A binder for this site on the DUF1311 domain-containing protein from Undibacterium has a mixed chemical problem to solve. The surface is largely helical, and it sets aliphatic side chains and tyrosine rings among acids and arginines. A partner must cover the greasy parts while leaving the charged groups either paired or in water.

The target sequence is: MTALLTFISGAALAATSNADCSDRKNTIDITNCMMEKLDAKEVKLRKYLAAAQKQEKQTGGNDEELIETQKIWENYMRKHCGYLYSREPGSARYTESAECQLRLYDERIKEIWLAYLTYSDSTPPVLPDPKD

The starting design, a 65-residue helical minibinder, is: MTREELKEKAYKSALRMLKAVYLPIGASEDSDEELLEKLLEKASPEEIQEAIDDVIEMAKEAENQ

Computed backbone of the complex, before any changes:
Amino acid sequence: MTALLTFISGAALAATSNADCSDRKNTIDITNCMMEKLDAKEVKLRKYLAAAQKQEKQTGGNDEELIETQKIWENYMRKHCGYLYSREPGSARYTESAECQLRLYDERIKEIWLAYLTYSDSTPPVLPDPKD
Amino acid sequence: MTREELKEKAYKSALRMLKAVYLPIGASEDSDEELLEKLLEKASPEEIQEAIDDVIEMAKEAENQ
Repeated sequence: MTALLTFISGAALAATSNADCSDRKNTIDITNCMMEKLDAKEVKLRKYLAAAQKQEKQTGGNDEELIETQKIWENYMRKHCGYLYSREPGSARYTESAECQLRLYDERIKEIWLAYLTYSDSTPPVLPDPKD
Repeated sequence: MTREELKEKAYKSALRMLKAVYLPIGASEDSDEELLEKLLEKASPEEIQEAIDDVIEMAKEAENQ
């Protein structure tokens, strides 16, 4: 029953997502690449959030508070990145909004990991450092 | 690429771009039909058509590069 499954899966995910969308030749290919990355970030966030909820339940914490912070964060992302979309002229608005969301996803996943999925001592984290 | 294939690709891309704007969480697994239904609760049909036109324009620009 080794935790091997989790880290091996994480390494495979990192290998599949190393390419940067900025190496595409045109705006439509960049935008589609960014949309695919957003879907992958959502999947990753759901994985880390589920692990954090489990930790809160097992340690006597309040996973309802965690869920509330997630709802607030989701609303923040929608409002902030939505405003960047609405203020940007032309087709750049799609990539500006996507970049905003990609940054916020990475920051949120890392924050969840730091707050809920690590220990104050040398105990290995529940999930790998998201790094990206 | 045929004209029909281009229209289908533009439609799919537009739905995904608008999903990113209006439905950043929760719709990543939806079919195009389900996604359109949810988007119509947030955006007007005019806005959806504008996104489709934007994708067509971006595709024209890509052909000229």

Nothing here is measured at the bench: structures and binding effects alike are computed predictions.

In the starting model, the binder's first helix lays Met17 against target Thr31, Met35 and Tyr94, and Val21 against target Tyr85. The following loop and second helix reach target Glu42, Glu74 and Arg78. From the fourth helix, Glu50 and Asp54 pair with target Arg93, while Met58 rests on target Thr27 and Ser91. Every change is made in the binder, starting from the best design so far.

Trial 1 makes Val21→Ile, which is predicted to improve binding. Both side chains lie against target Tyr85, and the extra carbon plausibly covers the ring better while keeping valine's branched shape. Nearby, the backbone of binder Ala20 gains a hydrogen bond to target Arg78, and binder Lys19 loses its salt bridge to target Glu42. Ile21 is carried forward.

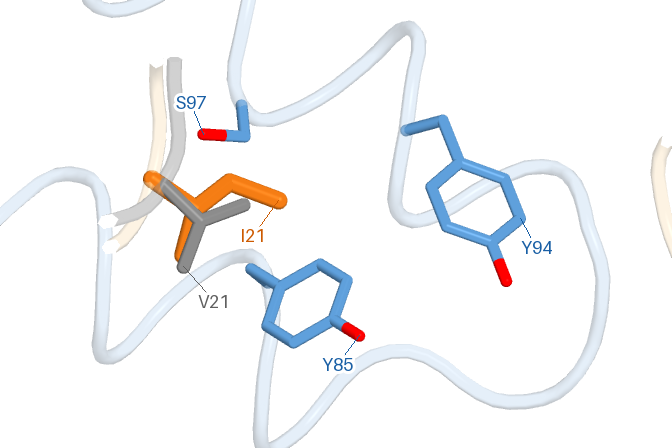
Val21→Ile near target Tyr85, Tyr94 and Ser97, with the old side chain gray, the new one orange and target residues blue. Each close-up shows one of several predicted models, with close polar atoms joined by dashes; only those that persist from model to model count as bonds in the text.

In trial 2, Ser13→Tyr is expected to reduce affinity. The tyrosine preserves serine's hydrogen bond to target Asn32 and adds packing against that residue and target Ile28. However, binder Lys9 and Arg16 lose their contacts with target Ile28 and Met35, and binder Glu47 loses its hydrogen bond to target Tyr85. The ring may gain its place at its neighbors' expense, and Ser13 stays.

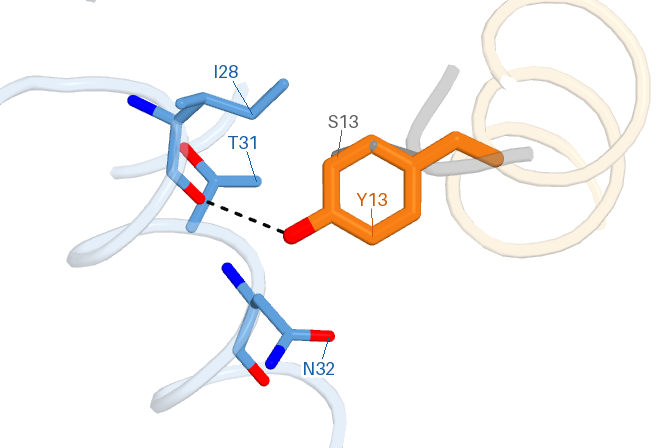
Ser13→Tyr beside target Ile28, Thr31 and Asn32.

Trial 3 combines Pro24→Asp with Glu47→Val, and the pair underperforms in silico. Aspartate forms a salt bridge with target Arg78, which the proline only grazed, but that arginine loses its hydrogen bonds to the binder backbone at Ala20 and Leu23. Valine, for its part, cannot replace glutamate's hydrogen bond to target Tyr85. Either loss could outweigh the new charge pair, and neither change is kept.

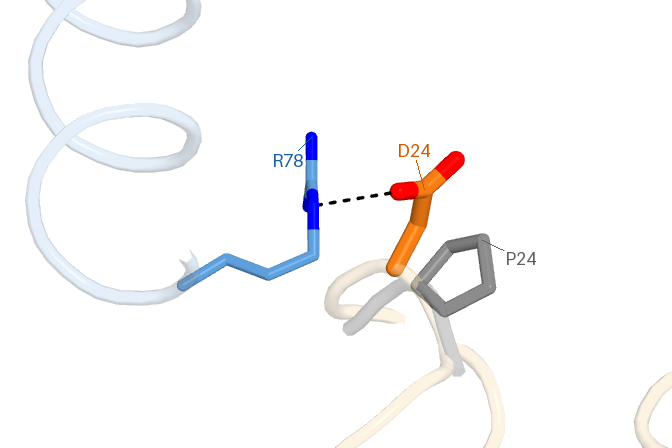
Pro24→Asp with target Arg78.

Lys19→Arg, in trial 4, leaves predicted affinity about where it was. Either cation on this first-helix position forms a salt bridge with target Asp39, so the chemistry is conserved. Some packing by binder Lys9, Arg16 and Met58 disappears without evident cost. The best design so far keeps its lysine.

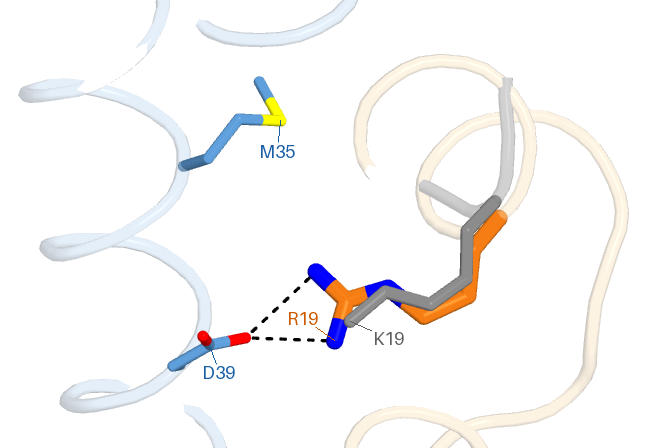
Lys19→Arg near target Met35 and Asp39.

Trial 5, Ser28→Arg, is disfavored by the calculation. The serine, on the second helix, sits at the fringe of target Asp39 and Glu42, where a cation might seem welcome. Yet the arginine finds no stable partner in this model, and binder Lys19 loses its salt bridge to Asp39. A complementary charge apparently earns little unless it engages, and the change is dropped.

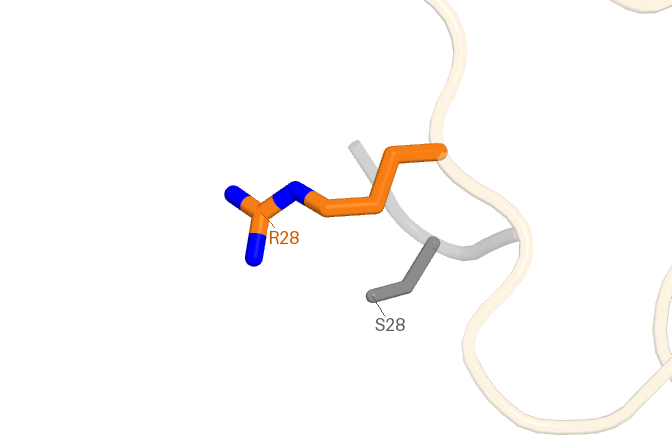
Ser28→Arg, with the old binder laid onto the new pose and no target residue close enough to draw.

With Glu50→Gln in trial 6, computed binding is essentially unchanged. The neutral amide gives up the salt bridge to target Arg93 and only brushes that residue and target Tyr94. The bridge from binder Lys19 to target Asp39 also goes. The charge at position 50 therefore seems dispensable when a polar side chain of similar size replaces it. Glu50 remains.

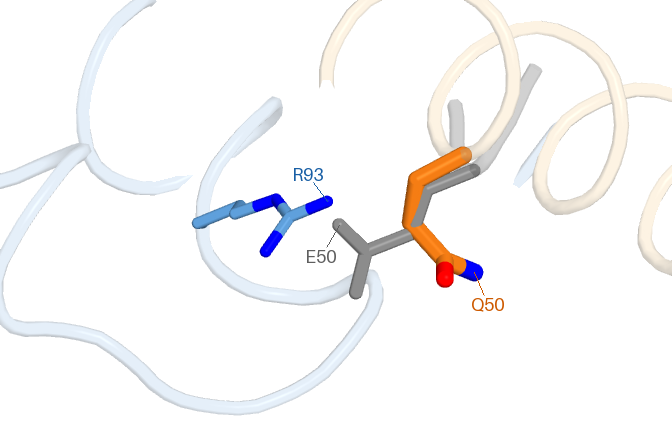
Glu50→Gln next to target Arg93.

Trial 7 introduces Pro24→Trp, Ile25→Tyr and Gly26→Lys together, and is predicted to impair binding severely. Previously, binder Ile25 nestled against target Glu42, Glu74 and Met77, and the Gly26 backbone hydrogen-bonded to Glu42. The variant cannot be placed reliably on the target. Three larger side chains may overwhelm a tight turn, but the individual effects cannot be separated, and all are discarded.

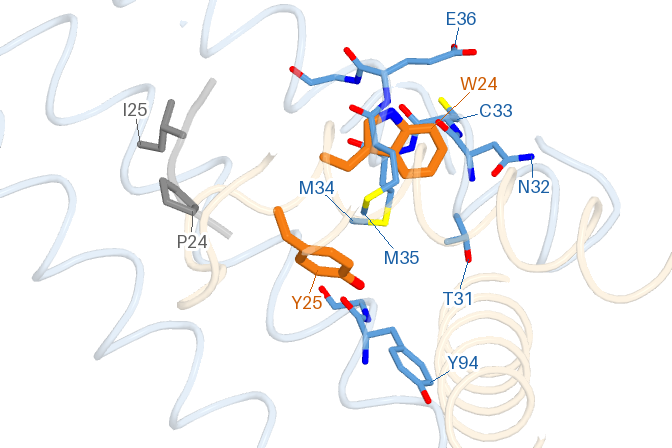
Pro24→Trp and Ile25→Tyr, with the variant laid onto the earlier design's pose and target residues including Thr31, Asn32, Met35 and Tyr94 drawn.

The trial 8 variant, carrying Leu18→Gln and Tyr22→Phe, is predicted to bind more weakly. Binder position 18 remains only marginally in contact with target Tyr85. Binder Tyr22 had leaned on that ring, whereas the phenylalanine merely skims target Arg78, and binder Glu47 loses its hydrogen bond to Tyr85. A looser hold on that tyrosine is a reasonable explanation, whichever change causes it. Both are set aside.

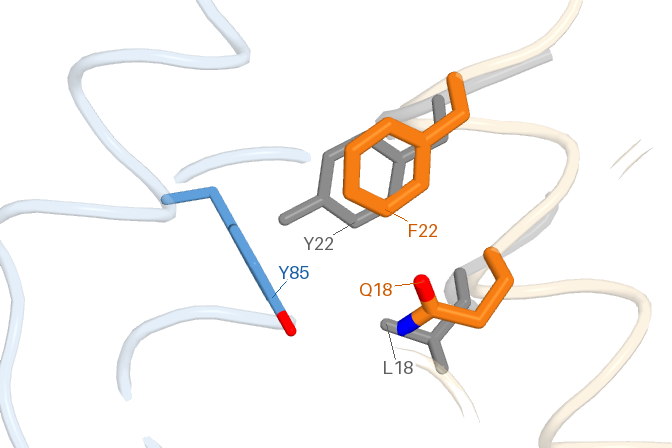
Leu18→Gln and Tyr22→Phe around target Tyr85.

Trial 9 pairs Glu50→Trp with Met58→Ile and is strongly disfavored by the calculation. No dependable binding geometry emerges. On the fourth helix, a bulky ring replaces the acid that paired with target Arg93, and a branched residue replaces the flexible methionine that lay over target Thr27 and Ser91. Either could spoil the fit, and neither is retained.

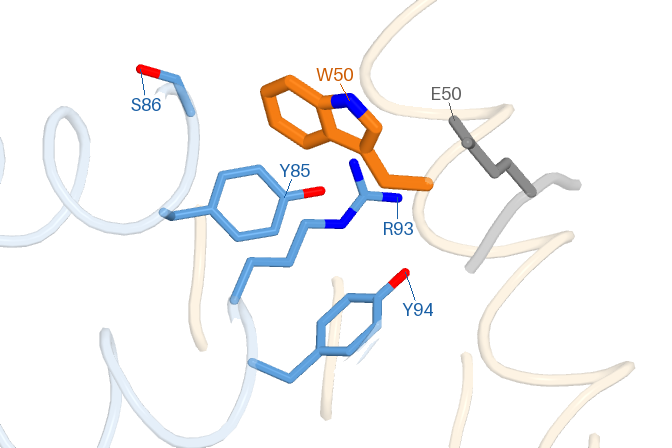
Glu50→Trp, with the variant laid onto the earlier design's pose, near target Tyr85, Ser86, Arg93 and Tyr94.

In trial 10, Glu50→Tyr alone is expected to reduce affinity sharply. Again the model finds no convincing pose. Since glutamine was tolerated, losing the salt bridge to target Arg93 is unlikely to be the whole cause. Aromatic bulk at this position is the better inference, and it would fit the tryptophan result too. Glu50 stays.

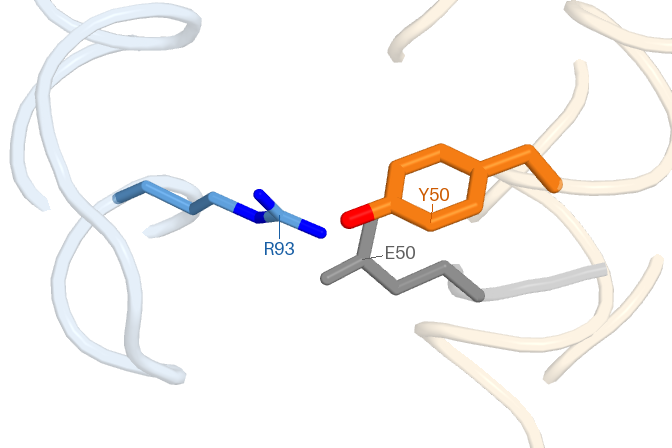
Glu50→Tyr by target Arg93.

Trial 11 brings together Met17→Tyr, Lys19→Arg and Ala20→Pro, and the combination is expected to enhance affinity. Tyr17 keeps methionine's contacts with target Thr31, Met35 and Tyr94 and adds a hydrogen bond to target Asn32, a good match of ring and hydroxyl to a partly polar patch. Arg19 now bridges to target Glu42 as well as Asp39. Pro20 meets target Leu38 and retains the backbone hydrogen bond to target Gln101, though not the one to Arg78.

Elsewhere, binder Glu29 pairs with target Arg46, while binder Arg16 lets go of target Met35 and Asp39. The arginine change was neutral alone, which hints at a role for the other two, but credit belongs to the set. All three are carried forward.

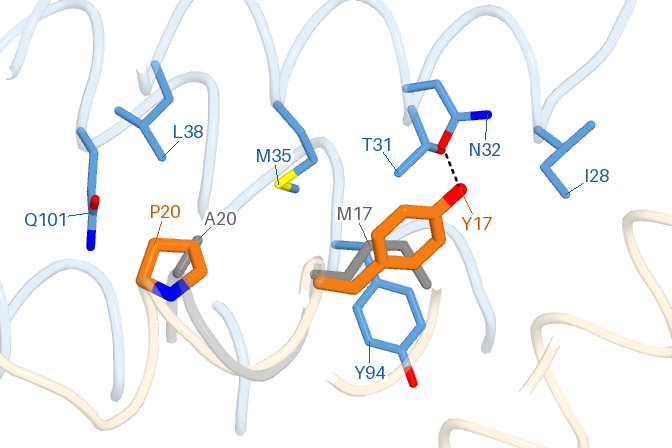
Met17→Tyr and Ala20→Pro among target Thr31, Asn32, Met35, Leu38, Tyr94 and Gln101.

Trial 12, comprising Lys9→Arg, Arg19→Ile and Ile21→Leu, is predicted to bind much more weakly. Binder position 9 has no lasting contact in either form. Isoleucine at 19 forfeits the salt bridges to target Asp39 and Glu42, leucine at 21 still touches target Tyr85, and binder Ala51 comes away from target Tyr94. Lost charge pairing and altered shape may both contribute, but the contacts do not identify a single cause. The set is dropped.

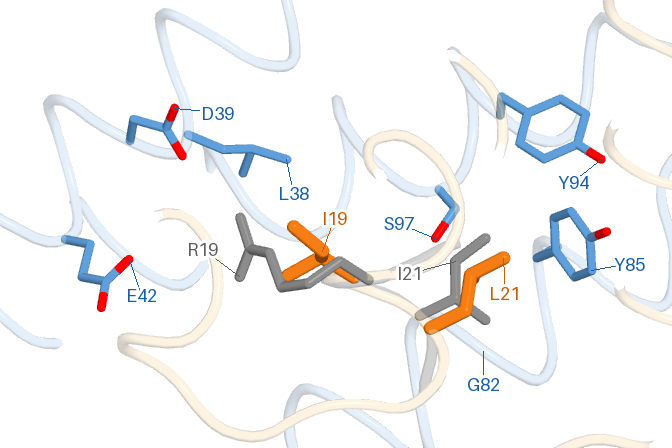
Ile21→Leu and Arg19→Ile near target Leu38, Asp39, Glu42, Tyr85 and Tyr94.

Asp54→Tyr, in trial 13, underperforms badly in silico. The aspartate had formed a salt bridge with target Arg93 while both touching and hydrogen-bonding to target Tyr94. With tyrosine, the binder has no well-defined placement. A short acid probably suits this close polar contact in a way that a large neutral ring cannot, so Asp54 is kept.

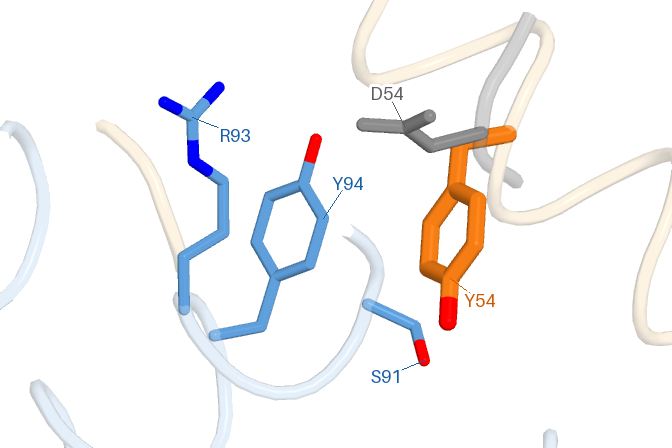
Asp54→Tyr facing target Ser91, Arg93 and Tyr94.

Trial 14 makes Pro24→Ala, which is predicted to impair binding greatly. The proline has only a glancing contact with target Arg78, yet without it the complex is no longer modelled with confidence. Direct contacts do not explain this. Proline restricts the backbone and may hold the loop in shape, an idea consistent with the poorer results of the variants containing Asp24 or Trp24. Pro24 remains.

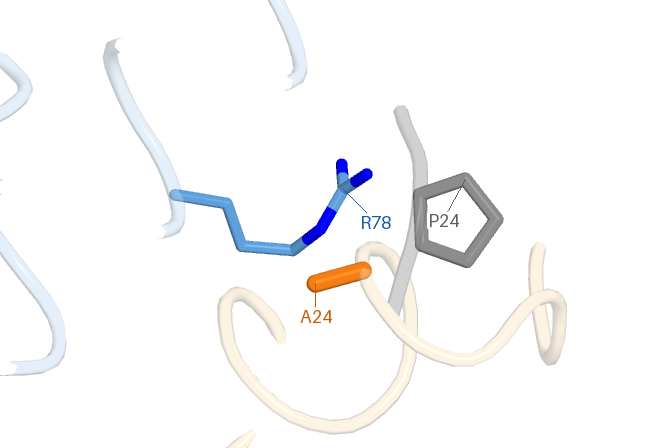
Pro24→Ala near target Arg78, with the variant laid onto the earlier design's pose.

In trial 15, Met58→Thr with Gln65→Glu is heavily disfavored by the calculation. Binder Met58 had spread across target Thr27, Ile28 and Ser91, and the terminal Gln65 had rested against target Asn26. The variant yields no trustworthy pose. Threonine is probably too short to replace the methionine, although the added negative charge could also matter. Neither change is adopted.

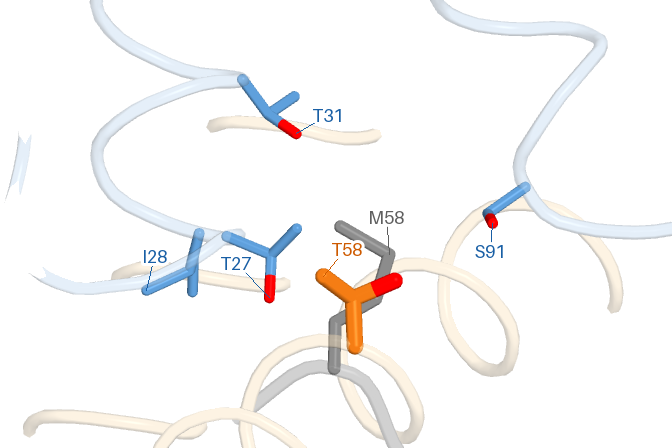
Met58→Thr near target Thr27, Ile28, Thr31 and Ser91.

Leu18→Phe, tested in trial 16, is expected to reduce affinity substantially. The leucine only just reaches target Tyr85 and Tyr94, and with phenylalanine the binder's position becomes uncertain. Such light contacts say little about why. The rigid ring may crowd the interface or disturb the binder's own helical packing. Leu18 stays.

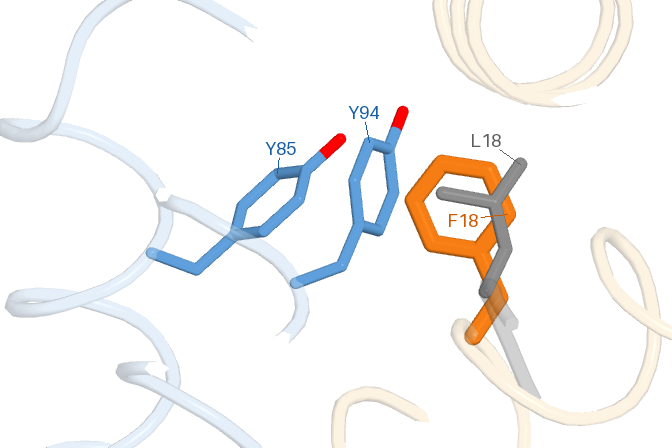
Leu18→Phe with target Tyr85 and Tyr94.

Trial 17 joins Ser28→Arg to Ala59→Leu, and the pair outperforms the best design so far in silico. Binder Ser28 had hydrogen-bonded to target Glu42. The arginine now lies along target Asp39 and Glu42 and forms a salt bridge with the latter, despite the nearby positive charge of target Arg46. On the fourth helix, Leu59 makes hydrophobic contact with target Ile28, which alanine scarcely reached. Binder Tyr17 also gains contact with that isoleucine, and binder Met58 with target Tyr94.

The same arginine was disfavored in trial 5, but both the background and the accompanying change differ here, so the gain cannot be assigned to either residue. Both are carried forward.

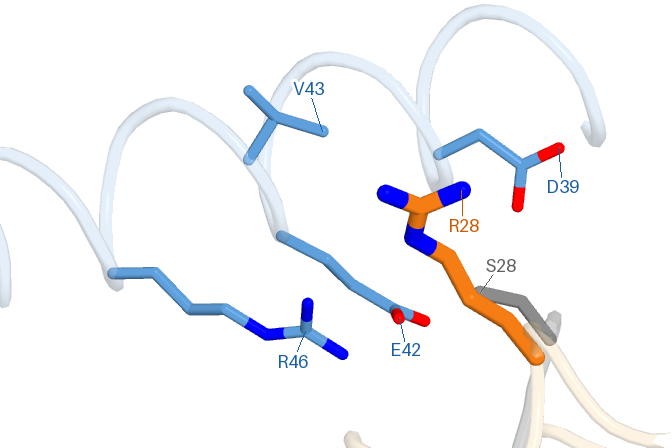
Ser28→Arg beside target Asp39, Glu42, Val43 and Arg46.

Trial 18, Arg19→Met, makes no appreciable difference to predicted binding. Methionine abandons the salt bridges to target Asp39 and Glu42, while binder Leu18 and Ile25 gain packing against target Tyr85 and Met77, and the binder's Gly26 backbone hydrogen-bonds to Glu42. These gains, or the presence of binder Arg28 at the same acids, may cushion the loss. A cation at 19 appears optional in this background, though Arg19 is retained.

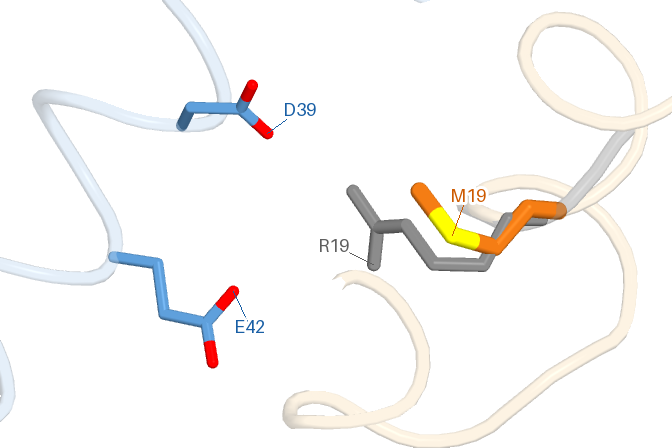
Arg19→Met near target Asp39 and Glu42.

In trial 19, Ile21→Asp with Leu23→Gln is predicted to impair binding. The aspartate leaves target Tyr85 for Arg78 and a salt bridge with Lys79, and Gln23 gains a backbone hydrogen bond to Arg78. Meanwhile binder Arg19 loses target Asp39 and Glu42, and binder Pro20 moves off target Leu38. The binder seems to have shifted, with new polar contacts failing to repay those surrendered. Both changes are dropped.

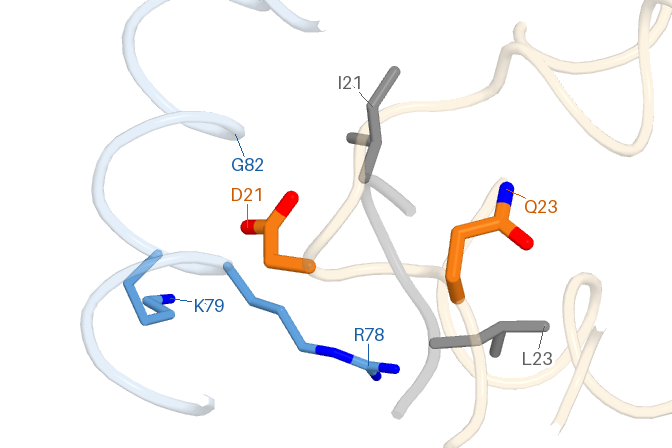
Ile21→Asp and Leu23→Gln near target Arg78, Lys79 and Gly82, with the old binder laid onto the new pose.

The best design overall is the one from trial 17, carrying Met17→Tyr, Lys19→Arg, Ala20→Pro, Val21→Ile, Ser28→Arg and Ala59→Leu. It is predicted to bind far more tightly than the starting design, and its interface is modelled with confidence.

Its sequence is: MTREELKEKAYKSALRYLRPIYLPIGAREDSDEELLEKLLEKASPEEIQEAIDDVIEMLKEAENQ

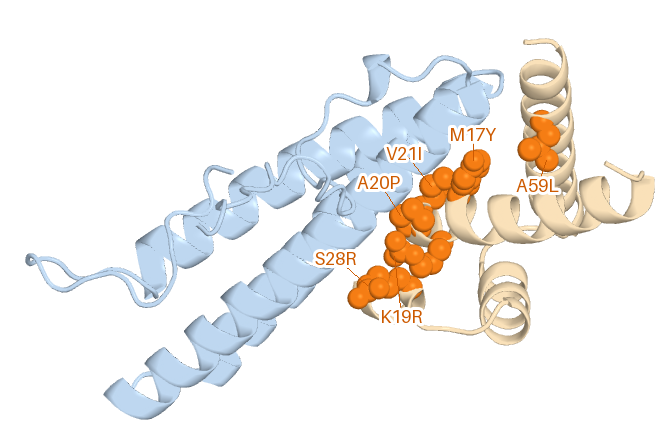
The whole final complex, with the target pale blue, the binder pale orange and side chains that differ from the start as orange spheres.

For this target, the predictions favor well-fitted hydrophobic contacts supported by polar ones. On the binder's first helix, that means isoleucine at 21 against target Tyr85 and, as part of a favored set, tyrosine at 17 over target Ile28, Thr31, Met35 and Tyr94, with proline at 20 beside target Leu38. On the fourth helix, methionine at 58 and leucine at 59 cover the region around target Ile28, while a short acid at 54 meets target Tyr94. Position 50 accepts glutamate or glutamine near target Arg93.

The models also favor preserving Pro24 and Ile25 at the turn into the second helix. Arginines at binder 19 and 28 complement target Asp39 and Glu42, although the first is replaceable by methionine and the second depends on context. The calculations argue against aromatic residues at binder 13, 18, 50 and 54, and against combinations that shorten Met58 or pull the binder away from target Tyr85, even when a new salt bridge is offered in exchange.